The target is mitochondrial monothiol glutaredoxin-5 from Saccharomyces cerevisiae, a protein involved in iron-sulfur cluster transfer. Its site spans helices, a strand and loops, with aromatic and aliphatic side chains bordered by charged ones. The binder is a 122-residue nanobody, numbered sequentially rather than by an antibody scheme. All structures and effects on binding come from computation, not experiment.

Target sequence: LSTEIRKAIEDAIESAPVVLFMKGTPEFPKCGFSRATIGLLGNQGVDPAKFAAYNVLEDPELREGIKEFSEWPTIPQLYVNKEFIGGCDVITSMARSGELADLLEEAQALVPEEEEETKDR

Starting nanobody: QVQLQESGGGLVQPGGSLRLSCAASGFTLSESPMSWVRQAPGEGREWVSYINRKSSKKYYARSVKGRFTIARDNVKNTLYLLMDSLKSDDTAVYYCARVEDDDDDDDYYSHWGQGTQVTVSS

The predicted pose of the binder on its target:
Amino acid sequence: LSTEIRKAIEDAIESAPVVLFMKGTPEFPKCGFSRATIGLLGNQGVDPAKFAAYNVLEDPELREGIKEFSEWPTIPQLYVNKEFIGGCDVITSMARSGELADLLEEAQALVPEEEEETKDR
Amino acid sequence: QVQLQESGGGLVQPGGSLRLSCAASGFTLSESPMSWVRQAPGEGREWVSYINRKSSKKYYARSVKGRFTIARDNVKNTLYLLMDSLKSDDTAVYYCARVEDDDDDDDYYSHWGQGTQVTVSS
Repeated sequence: LSTEIRKAIEDAIESAPVVLFMKGTPEFPKCGFSRATIGLLGNQGVDPAKFAAYNVLEDPELREGIKEFSEWPTIPQLYVNKEFIGGCDVITSMARSGELADLLEEAQALVPEEEEETKDR
Repeated sequence: QVQLQESGGGLVQPGGSLRLSCAASGFTLSESPMSWVRQAPGEGREWVSYINRKSSKKYYARSVKGRFTIARDNVKNTLYLLMDSLKSDDTAVYYCARVEDDDDDDDYYSHWGQGTQVTVSS
């Protein structure tokens, strides 16, 4: 993994609280796993101002570099607050368990009106 | 020919322990990332755990973290899942799966075992 590619990955991961490396774009995902992952994030209410997506199909060095960087061989890959979280199957499991919602809330990455506490009844 | 064969499942009481084994043939287990995936009756497949090629990175689903341990024995070419504090919700068929690093297929797993049944009954 070259110094240049490592730096680019680190800059991308730091560009937002929630960062997704995916095939295609959030508007036009190019694979089923990327589409599913974007759908799960959207269902949780991720704040667009807290989210950045990087299309690895436009950059072959990034596509291969991110796999080496994370030691995870598949796309998509989700990062939250600079920490690698996992790919589509991990994120699907986290959505089922409620862990994804907890993670995104802890990162303050959810749309605020949907995050309002209901404890005040 | 690449083959994966799980074993070690069975009937166990809640709070019990099991060790699942996955014997690999046709490839060197240490050269592939591996996962455990389970499927309960009437449910979709649920990812359980992952180990990278070097065994330096291990990940677990939240539902099993602290209770399950993934391990690899390169001498025996065998992957393990050590399961402690088993709960009824852990009842499922458990598969080991070879993780594919070609992401053009839209398929994360190149090879699957036939599965081993784990039943946690009250």

In the starting model, CDR2 lies against target E71, W72, P73 and F84. In CDR3, D103 and D104 face a basic patch formed by target K23, R63 and K67, while Y108 and Y109 meet target D89.

Candidate 1 is Y50M/Y59W/Y108A, and its predicted engagement with the target remains about steady. Before the edits, Y50 and Y59 in CDR2 both lie against target W72, and Y108 rests on target F33, T74, C88 and D89. The variant cannot be placed reliably, so contacts do not explain why losing two aromatic rings is tolerated. The starting design is retained.

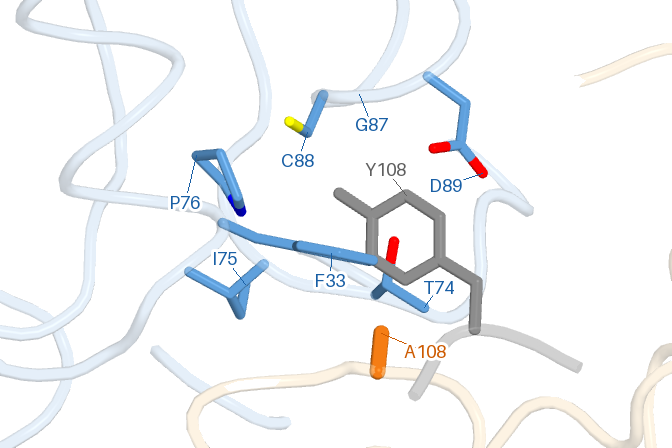
Y108A is shown with the old side chain in gray, the new one in orange, and target residues including F33, C88 and D89 in blue. Each close-up shows one of several predicted models, with close polar atoms joined by dashes; the text follows the consensus of the predictions, so the two can differ.

Candidate 2, D104E/Y108E, is predicted to bind more weakly than the best design so far. It lengthens the aspartate paired with target K23 and R63, and replaces the tyrosine beside target D89 with an acid. Repulsion from D89 is plausible, but the pose is uncertain and neither edit is isolated. Both are dropped.

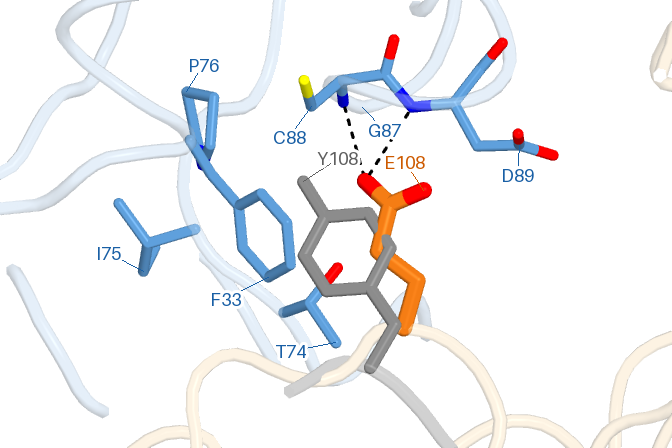
Y108E is shown with target F33, T74, C88 and D89.

With candidate 3, D101E, modelled binding improves. This CDR3 residue contacts target P73 both before and after gaining a methylene group, while binder D103 loses its packing against target K23. The longer side chain may fit the proline better, although the contacts offer no clear explanation. D101E is carried forward.

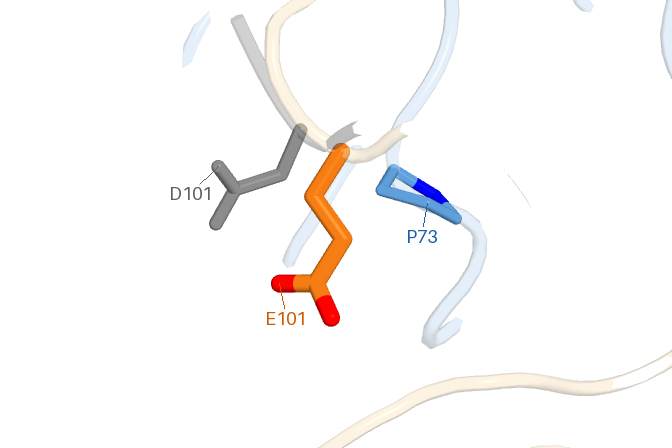
D101E is shown beside target P73.

For candidate 4, D105T/Y108P, computed binding stays about level. Binder residue 105 only grazes target F33 as either aspartate or threonine. Proline at 108 keeps the tyrosine's contact with F33 but gives up target C88 and D89, and framework R62 gains contact with target L103. The large ring at 108 thus appears dispensable, but the pair is not adopted.

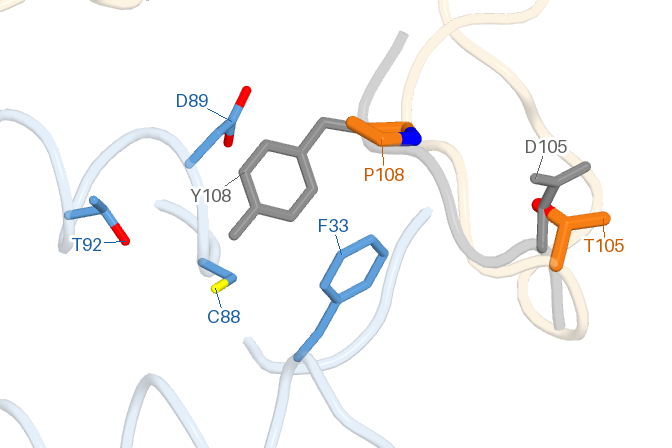
D105T/Y108P is shown with target F33, C88, D89 and T92.

Candidate 5, N52V/D103E/D107I, is predicted to perform far worse than the best design so far. Valine cannot reproduce the side-chain hydrogen bond from N52 in CDR2 to target E71. D103 forms salt bridges with target R63 and K67 close to the acidic E64, an arrangement that a longer side chain may upset, whereas D107 only skims target F33. No dependable pose emerges to test these explanations, and the edits are discarded.

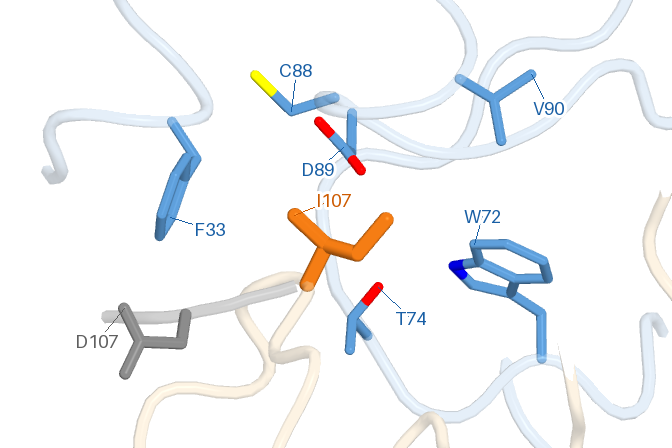
D107I is shown near target F33, W72 and D89, with the old binder laid onto the new pose.

Between candidate 6, D105V/D106Y, and the best design so far, the better predicted binder is the candidate, by a slight margin. Both CDR3 aspartates have only marginal contact with target F33. V105 remains peripheral, but Y106 settles against target G32 and F33, suggesting that an aromatic ring suits this surface better than a carboxylate. In the framework, E46 approaches the like-charged target E99, and R62 stops packing against it. Both edits are kept.

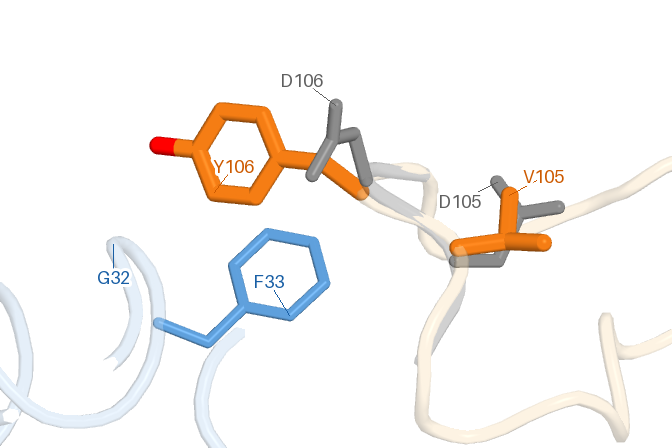
D105V/D106Y is shown with target G32 and F33.

In candidate 7, Y50V/K57R, predicted engagement fades sharply. Beforehand, Y50 lies against target W72 and P73 and hydrogen-bonds to the backbone of E71, a residue that binder K57 also touches. Valine lacks the reach and hydroxyl of tyrosine, which may matter, but the new geometry is unresolved and K57R could contribute. Neither CDR2 edit is retained.

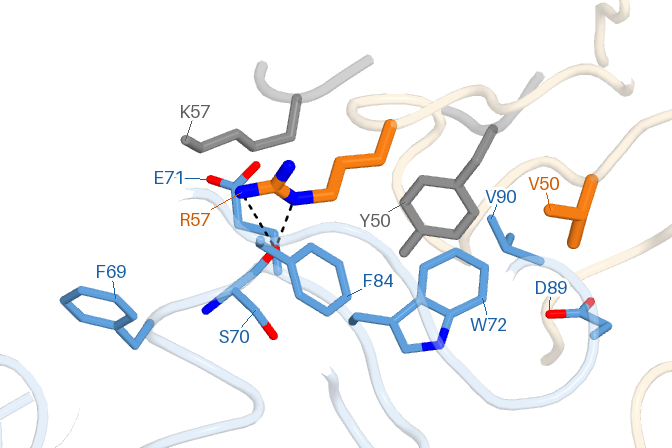
Y50V/K57R is shown with target residues including E71, W72 and F84.

Candidate 8, N52R/D103P/Y109K, is weaker in the model than the best design so far. The original N52 and Y109 hydrogen-bond to target E71 and D89, respectively, and D103 pairs with target K23, R63 and K67. Proline has no charge to offer that basic patch, a possible cause of the loss, though the variant has no trustworthy placement. The set is rejected.

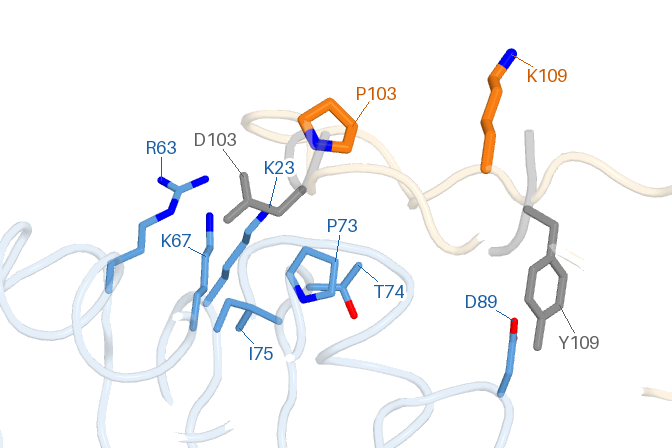
D103P/Y109K is shown with target K23, R63, K67 and D89.

When it comes to candidate 9, P33V, predicted binding gets much worse. P33 in CDR1 hardly reaches target P73, and the valine's position is uncertain, so contacts do not account for the drop. Proline may help shape the loop in this particular design, and it stays in place.

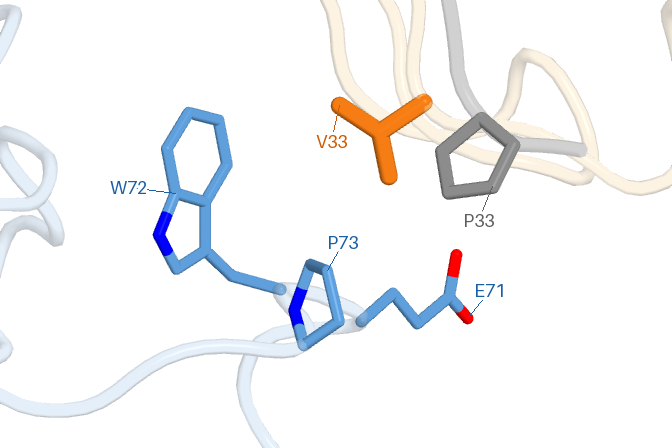
P33V is shown with target E71, W72 and P73.

With candidate 10, N52R/Y108P, computed binding goes up slightly. The pose shifts, and R52 exchanges the asparagine's hydrogen bond to target E71 for one to the S70 backbone. It also lies against target W72 and F84, aromatic partners well suited to arginine's flat, charged end. P108 touches target F33 and D89 but loses C88.

Elsewhere, binder P33 now meets target W72 and P73, while Y50 leaves P73 and moves its hydrogen bond from the backbone of target E71 to that of I85. Each edit has appeared in an unsuccessful combination, so the gain belongs to the pair in this background. Both are carried forward.

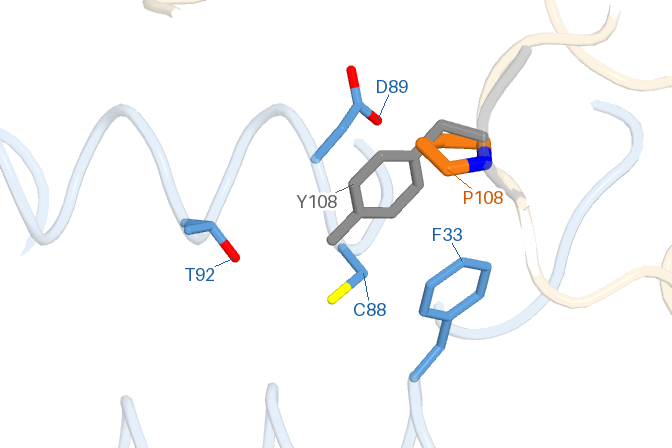
Y108P is shown with target F33, C88, D89 and T92.

Candidate 11, P33W/Y50L, is expected to perform far worse than the best design so far. Tryptophan may crowd the space where P33 meets target W72 and P73. Leucine removes the ring lying against target W72, F84, I85 and V90, along with its hydrogen-bonding hydroxyl. Without a credible pose, both explanations remain inferences, and the edits are dropped.

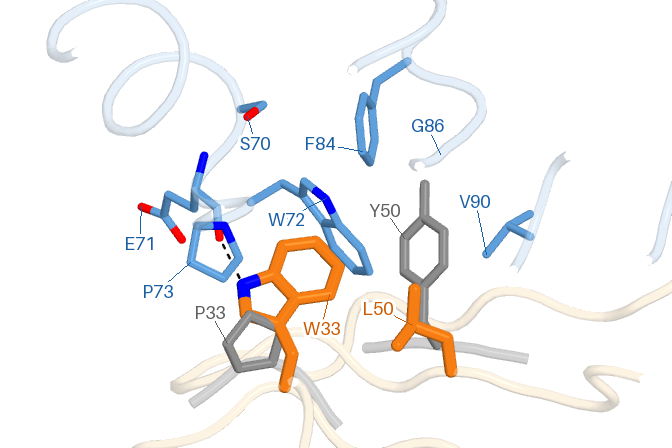
P33W/Y50L is shown with target W72, P73, F84 and V90.

Of candidate 12, S56K/E101K/P108K, and the best design so far, the latter is by far the better predicted binder. S56 sits at the fringe of target E71, E101 touches P73, and P108 rests on F33 and D89. Lysines might seem suited to the nearby acids, but they may also bring charge against the nonpolar P73 and F33. Their contacts cannot be established, and none is kept.

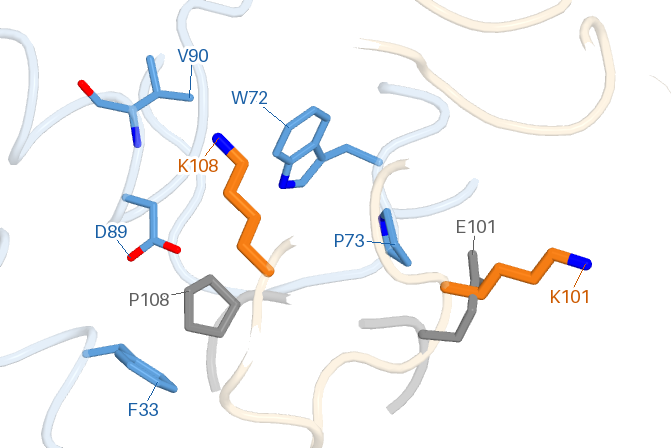
E101K/P108K is shown with target F33, P73 and D89.

In candidate 13, P33V/K54G/E100A, predicted engagement intensifies greatly. V33 retains the proline's contacts with target W72 and P73. Residue 54 in CDR2 stays at the edge of target E71, as does residue 100 in CDR3 at P73 and T74. Binder V99, E101 and Y106 lose contact with target W72, P73 and G32, respectively, so the contacts do not explain the gain.

P33V alone is strongly unfavorable in candidate 9, which suggests that the shifted pose or the removal of two charged side chains changes how valine is accommodated. All three edits are carried forward.

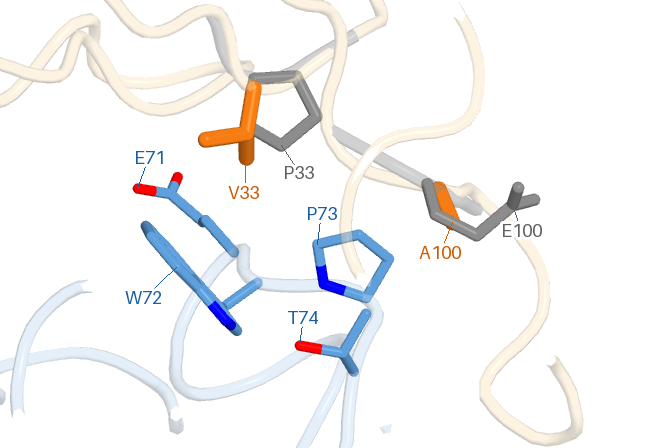
P33V/E100A is shown with target E71, W72, P73 and T74.

Candidate 14, Y50F/S55Y, is computed to be far weaker than the best design so far. Phenylalanine lacks the hydroxyl that links Y50 to the backbone of target I85, and a bulky tyrosine replaces the CDR2 serine that hydrogen-bonds to target E71. Either change could be responsible, and the pose is too uncertain to distinguish them. Neither is adopted.

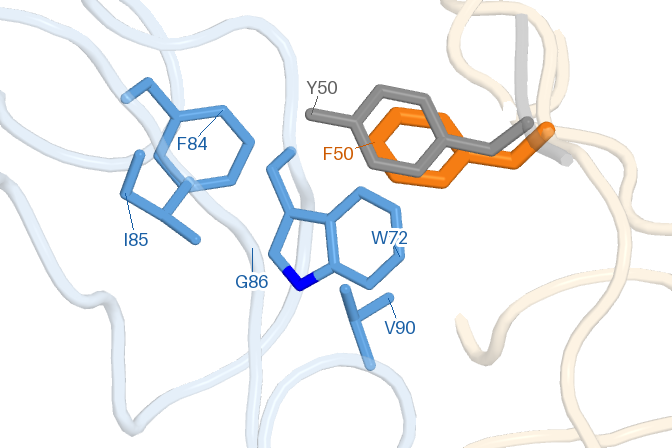
Y50F is shown with target W72, F84, I85 and V90.

The best design overall is candidate 13, which carries P33V/N52R/K54G/E100A/D101E/D105V/D106Y/Y108P. It is predicted to bind far better than the starting nanobody, with moderate confidence in the modelled interface.

Final nanobody: QVQLQESGGGLVQPGGSLRLSCAASGFTLSESVMSWVRQAPGEGREWVSYIRRGSSKKYYARSVKGRFTIARDNVKNTLYLLMDSLKSDDTAVYYCARVAEDDDVYDPYSHWGQGTQVTVSS

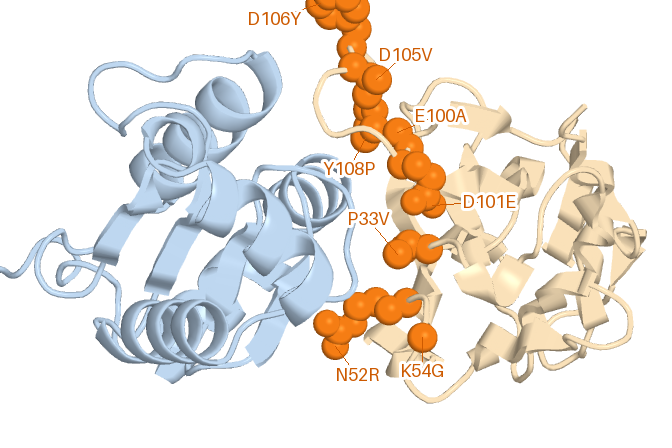
The final complex is shown with the target in pale blue, the binder in pale orange, and side chains that differ from the start as orange spheres.

The predictions favor a binder that covers target W72, P73 and F84 with tyrosine at 50, arginine at 52 and compact nonpolar residues at 33 and 99, although valine at 33 depends on its context. Around this core, they favor aspartates at 103 and 104 for the target's basic patch, serine at 55 for target E71, tyrosine at 109 for target D89, and framework R62 for target D102. Framework R45 and W47 add contacts with target R96 and V90, and uncharged residues at 106 and 108 appear to suit target F33.

The predictions argue against charge at 108, bulky aromatics at 33 or 55, and replacing D103. Replacing Y50 is at best neutral and usually accompanies a large predicted loss. These cautions all rest on combined edits, so the cost of each single change remains uncertain.